# Designing a minibinder for a Haladaptatus DUF7344 protein

The target is a DUF7344 domain-containing protein from unclassified Haladaptatus.

Target sequence: MSSDFTGVPGANSKNDDVHSDDLDAMMAVLADYRRRYVLYHLRNCETPVEREELADRIIDWDDRTTEHDKPDVLTELHHKHIPKLEEAGIIERDGERVLLDESDVPITSYLDLIRELEPSTSF

Starting binder: MKKKLSKEALEVLKKYKKYEKEVIKEYGEGSKEYQEFNYNRAKDLYEVYDEDVSDEELKKELKKISIIGAVFGLHYIREQLKKKKQ

All structures and binding effects described here are computed, not measured.

## V23→Y/Q35→N

Q: The binder's V23 has no stable target contact, while its Q35, in helix 2, rests against target D24. How would you describe the predicted impact of V23→Y/Q35→N on binding?

A: Positive. The binder shifts, Y23 reaches target F5, and the shorter N35 hydrogen-bonds to the backbone of D24. Either contact could explain the gain. This design becomes the parent, the one on which further mutations are made.

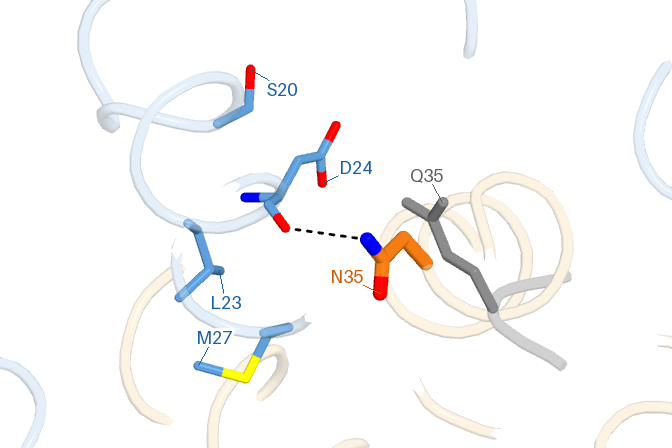
Q35→N near target L23, D24 and M27, with the old side chain gray, the new one orange and target residues blue. In every panel, a dashed line is a polar contact in that particular model; the discussion ignores those that don't recur across predictions.

## N35→L/V71→L

Q: Binder N35 bonds to the target's D24 backbone, and V71, in helix 4, lies against target M27, L113, I114 and L117. What is N35→L/V71→L expected to do to affinity?

A: Reduce it sharply, and no reliable binding arrangement emerges. Leucine's side chain cannot form the hydrogen bond at 35 and may be too bulky at 71. The parent stays.

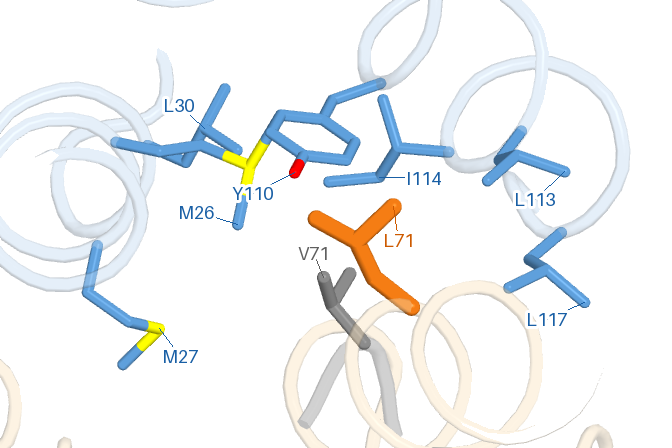
V71→L among target M27, L113, I114 and L117.

## V71→A

Q: Binder V71 sits against that same hydrophobic patch. Is predicted binding increased, decreased or unchanged by V71→A alone?

A: Increased. Alanine keeps target M27, L113 and I114 but gives up L117, which binder K59 now touches. A smaller side chain probably lets the helix settle more comfortably. This is the new parent.

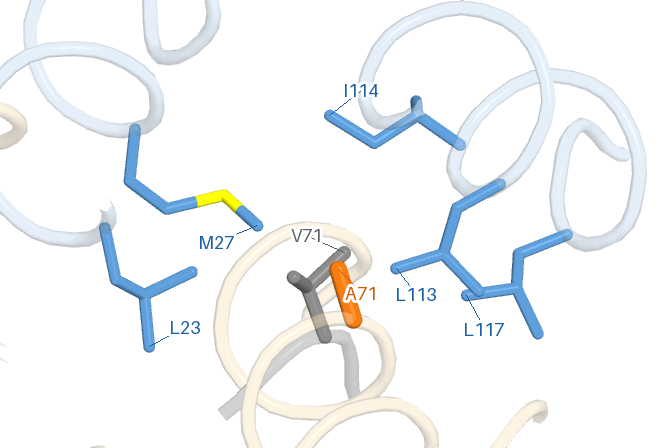
V71→A beside target M27, L113 and I114.

## Y23→W/G30→I

Q: Binder Y23 touches target F5, and G30, in a loop, grazes target A28 and A31. Do you expect Y23→W/G30→I to be affinity-enhancing, affinity-reducing or affinity-neutral?

A: Affinity-reducing, by prediction, so it is dropped. W23 meets target V8, I30 meets A28, and binder I67 reaches R36. However, binder N35 loses its hydrogen bond and K59 leaves L117. The added bulk may disturb the existing fit.

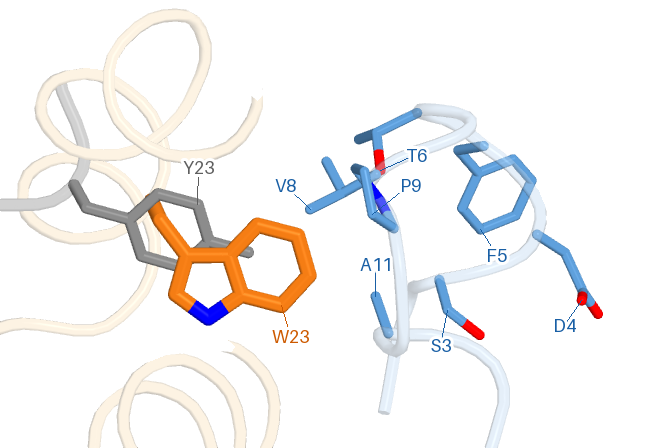
Y23→W near target F5 and V8.

## I67→R/L74→W

Q: In binder helix 4, I67 contacts target I114, L117 and E118, while L74 contacts L113 and L117. What impact is I67→R/L74→W likely to have on binding?

A: Strongly negative in the model, which cannot place the binder with confidence. A charge and a large ring both seem ill suited to this closely fitted, mostly hydrophobic surface. The parent stays.

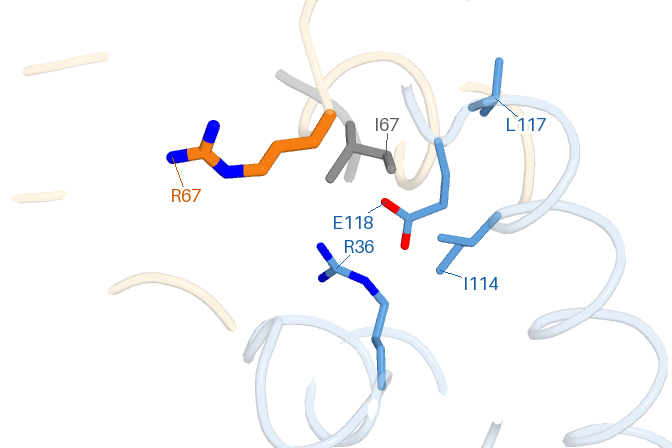
I67→R, overlaid on the parent's pose, near target R36, I114, L117 and E118.

## Y39→P/N40→T

Q: In binder helix 2, Y39 touches target L23 and N40 touches G10. What does Y39→P/N40→T do to predicted affinity?

A: It lowers it greatly and is discarded. Neither new residue holds a contact, the binder moves, and its Y23 leaves target F5. Proline removes the aromatic ring and may also distort the helix, although threonine could share the blame.

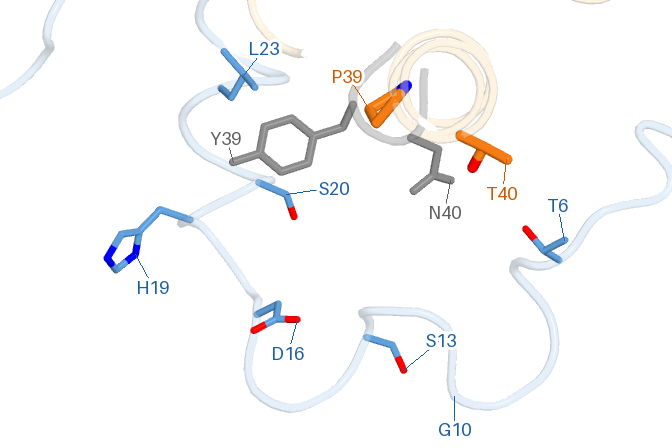
Y39→P/N40→T near target G10, H19 and L23.

## K43→N/K59→R

Q: Binder K43 brushes target S13 and K14. K59, in helix 3, forms a salt bridge with target E116 and touches L117. Does K43→N/K59→R increase, decrease or preserve computed binding?

A: It decreases it greatly. The binder repositions, and neither new residue keeps a stable contact. Arginine preserves the charge but not the salt bridge, though the contacts do not reveal which mutation causes the move. The parent stays.

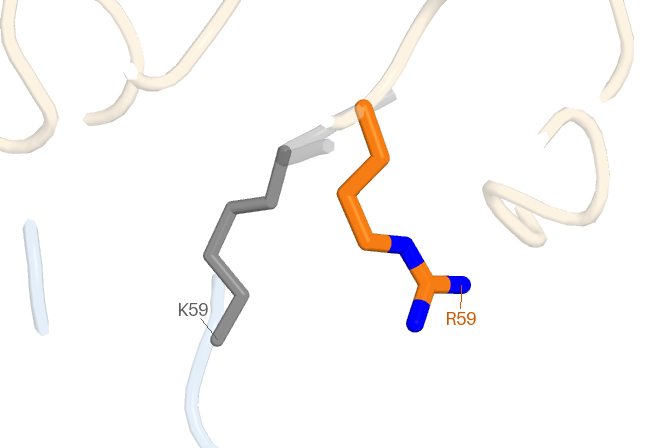
K59→R, with the old binder overlaid on the new pose and no target residue near enough to draw.

## Y23→H/F37→W

Q: Binder Y23 contacts target F5, while F37 has no regular partner on the target. How would you categorise the predicted effect of Y23→H/F37→W?

A: Roughly affinity-neutral, and it is not kept. Neither new ring engages the target, binder K59 leaves L117, and A71 leaves L113. These contacts, including the one with F5, appear dispensable.

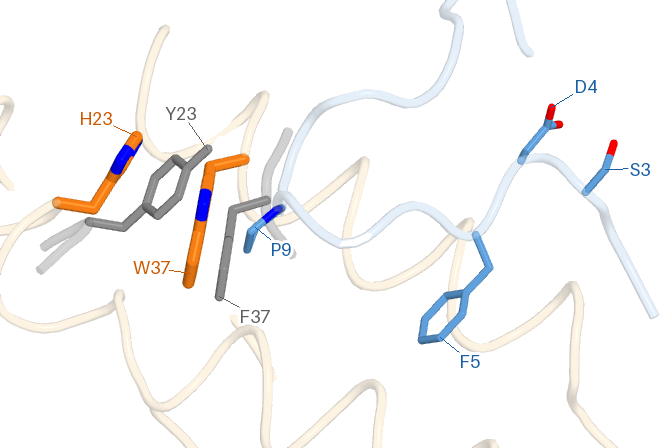
Y23→H/F37→W with target F5 and P9.

## Y19→F/N40→D

Q: Binder Y19, in helix 1, touches target V8, and N40 touches G10. How would you describe the expected impact of Y19→F/N40→D on binding?

A: Negligible in the model. F19 lets go of V8, binder Y23 picks it up, and D40 still meets G10. One contact with the target's N-terminal stretch seems to substitute for another. The parent stays.

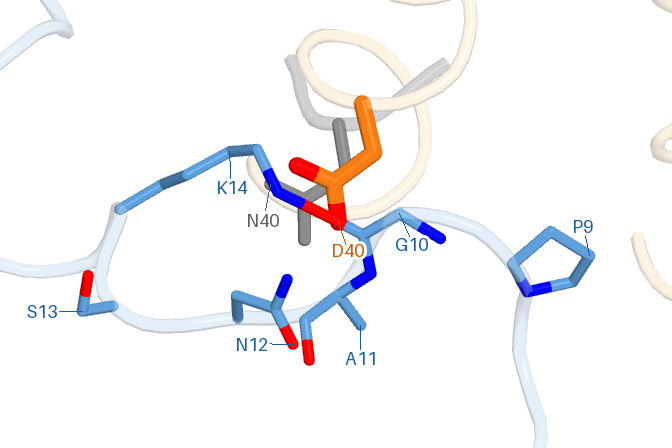
N40→D beside target P9, G10 and A11.

## Y16→L/Q80→K

Q: Binder Y16 skims target P9 and G10, while Q80, late in helix 4, has no lasting contact. What is Y16→L/Q80→K predicted to do to affinity?

A: Raise it, making this the parent. L16 has no stable partner, but K80 lies against target V18, presumably using its hydrocarbon stem. As the binder shifts, its I67 gains target R36 and its R78 gains L113, while the binder's Y23, K59 and A71 lose F5, L117 and L113 respectively. Better seating of helix 4 may be the reason, but neither mutation can be credited alone.

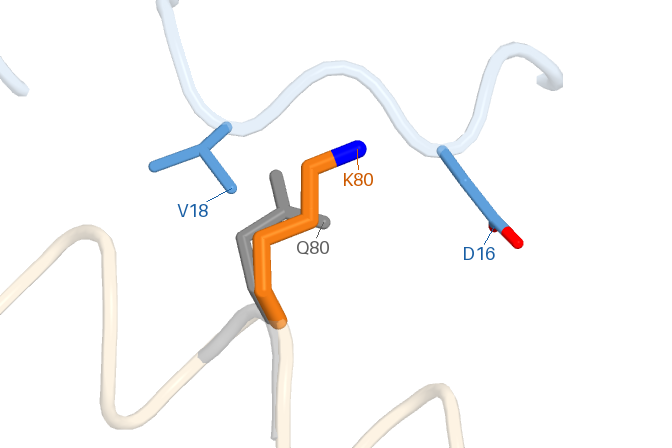
Q80→K near target D16 and V18, with the old binder overlaid on the new pose.

## Y39→R/H75→A

Q: Binder Y39 now rests on target H19, and H75 spans target L23 and L113. Is modelled binding increased, decreased or unchanged by Y39→R/H75→A?

A: Greatly decreased. R39 forms a salt bridge with target D24, but A75 only grazes L113, and binder R78 loses its hold on that leucine. The new charge pair apparently cannot replace the packing of two rings. The parent stays.

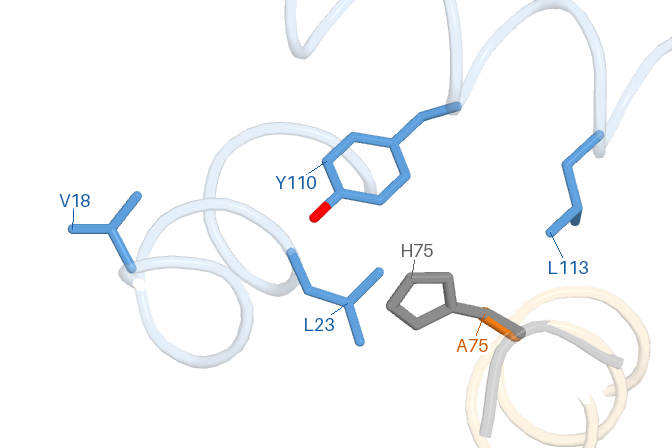
H75→A near target L23, Y110 and L113.

## I67→E/I68→A

Q: Binder I67 contacts target R36, I114, L117 and E118, and I68 covers M27 and A31. Should I67→E/I68→A enhance affinity, reduce it or leave it alone?

A: The prediction is a steep reduction, with no dependable bound structure. Glutamate might pair with R36, but it would also face hydrophobic residues and acidic E118, while alanine removes much of the neighbouring packing. The pair is dropped.

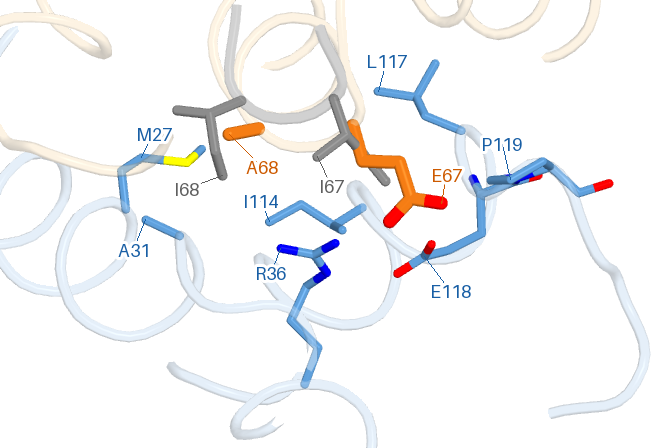
I67→E/I68→A, overlaid on the parent's pose, near target M27, A31, R36 and I114.

## K63→N/I67→D

Q: Binder K63, in helix 3, leans on target L117, which I67 contacts along with R36, I114 and E118. What is the likely impact of K63→N/I67→D on binding?

A: Very negative by prediction, and the binder's placement becomes uncertain. Both replacements are short and polar, so they probably leave L117 poorly covered. The parent stays.

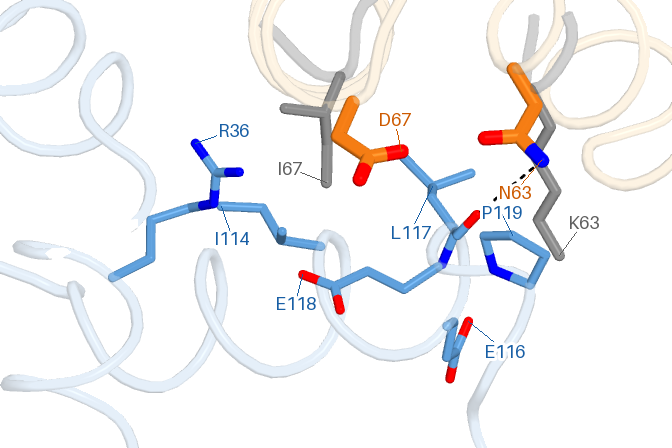
K63→N/I67→D near target R36, I114, L117 and E118.

## K59→Y/L74→V

Q: Binder K59 pairs with target E116, and L74 lies across L113 and L117. What does K59→Y/L74→V do to computed affinity?

A: It cuts it severely, so the parent stays. Y59 touches target L113, E116 and L117 without a salt bridge, and V74 reaches only L113. The binder shifts, moving its D55 away from the like-charged E116 but separating I67 from target R36 and R78 from L113. Valine may be too short, or tyrosine may displace helix 4.

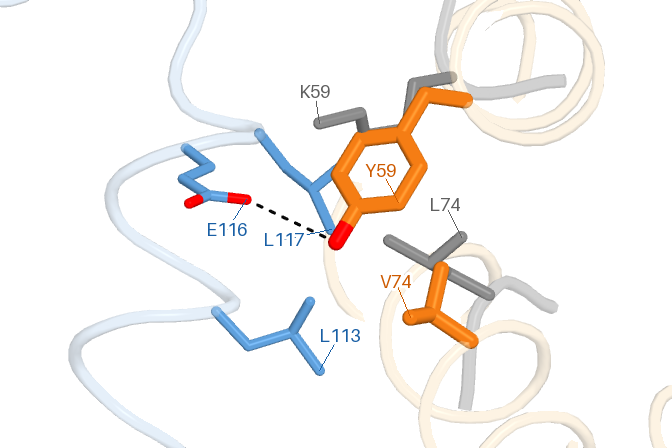
K59→Y/L74→V beside target L113, E116 and L117.

## E29→M/K83→N

Q: Binder E29, in a loop, just brushes target A31, and K83 does the same to D17. How would you classify the predicted effect of E29→M/K83→N on binding?

A: Essentially unchanged. M29 settles against A31 and N83 hydrogen-bonds to D17, while binder I67 loses R36. These peripheral contacts may be too exposed to add much. Neither mutation is kept.

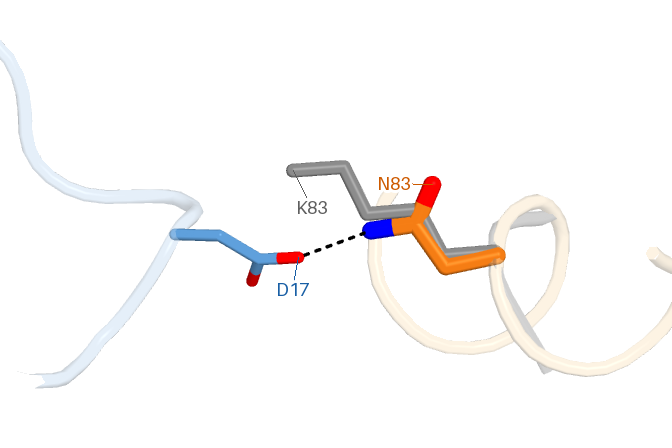
K83→N beside target D17, with the old binder overlaid on the new pose.

## I67→W

Q: Binder I67 fits among target R36, I114, L117 and E118. Is I67→W expected to be affinity-enhancing, affinity-reducing or affinity-neutral?

A: Strongly affinity-reducing in the model, with no trustworthy pose. Here one mutation is responsible. Tryptophan is hydrophobic too, so the site probably demands a compact shape as well as nonpolar chemistry. The parent stays.

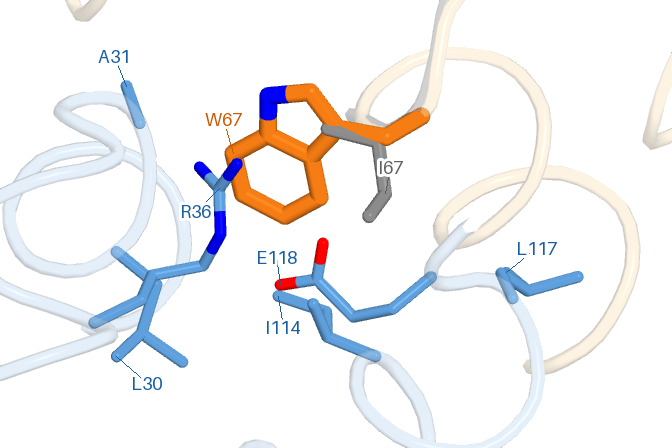
I67→W, overlaid on the parent's pose, among target R36, I114, L117 and E118.

## I68→P/H75→A

Q: Binder I68 covers target M27 and A31, while H75 contacts L23 and L113. How would you describe the predicted impact of I68→P/H75→A?

A: Severely negative, and no convincing complex emerges. Proline may disrupt the main binding helix, while alanine removes a ring that spans two target helices. The pair is discarded.

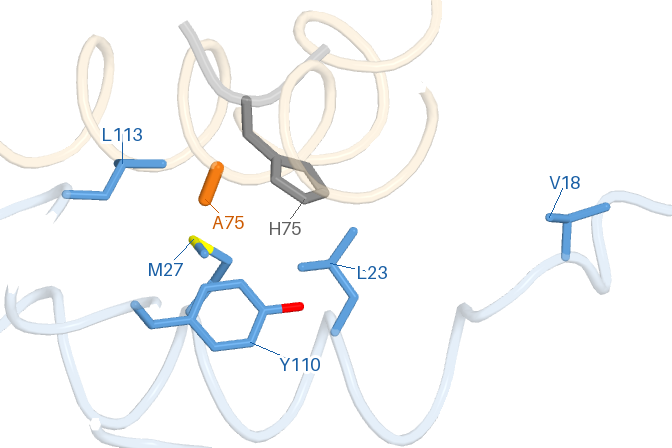
H75→A near target L23, M27 and L113.

## K59→I/K80→M

Q: Binder K59 makes its salt bridge with target E116, and K80 touches V18. What does K59→I/K80→M do to expected affinity?

A: It leaves it about the same. I59 rests against E116 and M80 keeps V18, though binder R78 slips off L113. Neither lysine's charge seems essential, unless the two effects cancel. The parent stays.

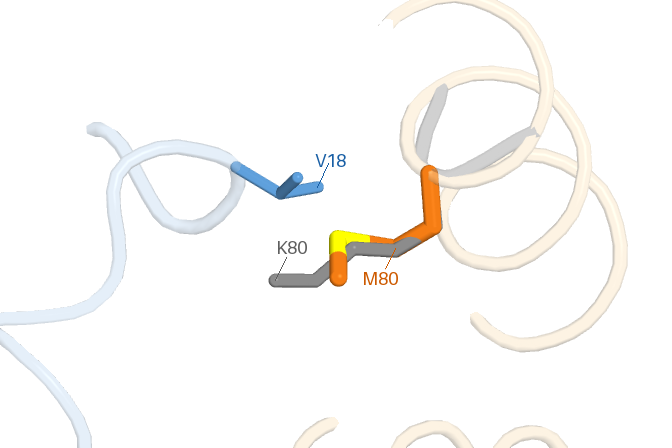
K80→M beside target V18, with the old binder overlaid on the new pose.

## Y39→S/K80→I

Q: Binder Y39 lies against target H19, and K80 against V18. Is predicted binding increased, decreased or unchanged by Y39→S/K80→I?

A: Greatly decreased, and the parent stays. The binder shifts and S39 hardly reaches H19, while I80 retains V18. Losing the tyrosine ring is the likelier cause, since every design replacing Y39 fares badly, although each also carries another mutation.

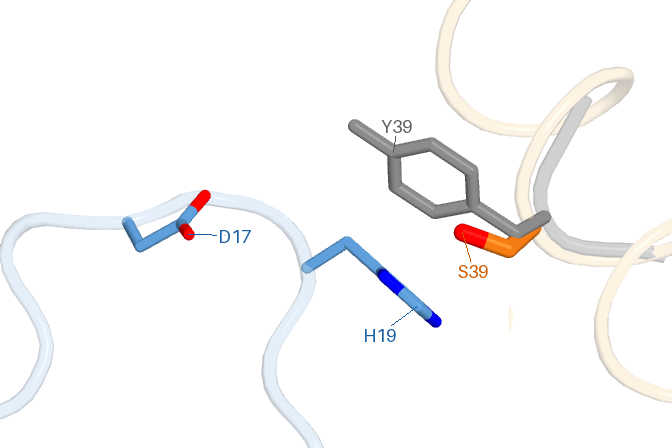
Y39→S near target D17 and H19.

## The final design and what the target favors

The best design carries Y16→L/V23→Y/Q35→N/V71→A/Q80→K. It is predicted to bind far better than the starting binder, with a confidently modelled interface.

Final binder: MKKKLSKEALEVLKKLKKYEKEYIKEYGEGSKEYNEFNYNRAKDLYEVYDEDVSDEELKKELKKISIIGAAFGLHYIREKLKKKKQ

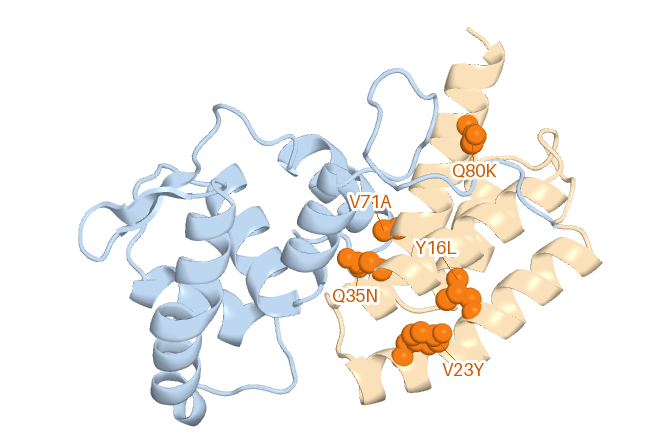
The final complex, with the target pale blue, the binder pale orange and side chains that differ from the start as orange spheres.

The predictions favor an intact binder helix 4 laid across the target's L23, M27, A31, L113, I114 and L117. On the binder, medium-sized hydrophobic residues suit 67, 68 and 74, alongside F72 and H75. Small residues belong between them: A70 meets target L117, and alanine outperforms valine at 71.

Around that core, the favored binder has N35 bonding to the target's D24 backbone, Y39 against H19, K63 against L117, and Y76, E79 and K80 around V18. Its K59 and R78 pair with target E116, although isoleucine at 59 and methionine at 80 are tolerated together. Extra contacts with the target's N-terminal stretch or the edge of the site show no clear benefit on their own.

The clearest thing to avoid is tryptophan at binder position 67. Paired mutations also argue against charge there, proline in the contacting helices, resizing L74, and trimming Y39, I68 or H75. Above all, the predictions favor a close hydrophobic fit over added bulk or extra salt bridges.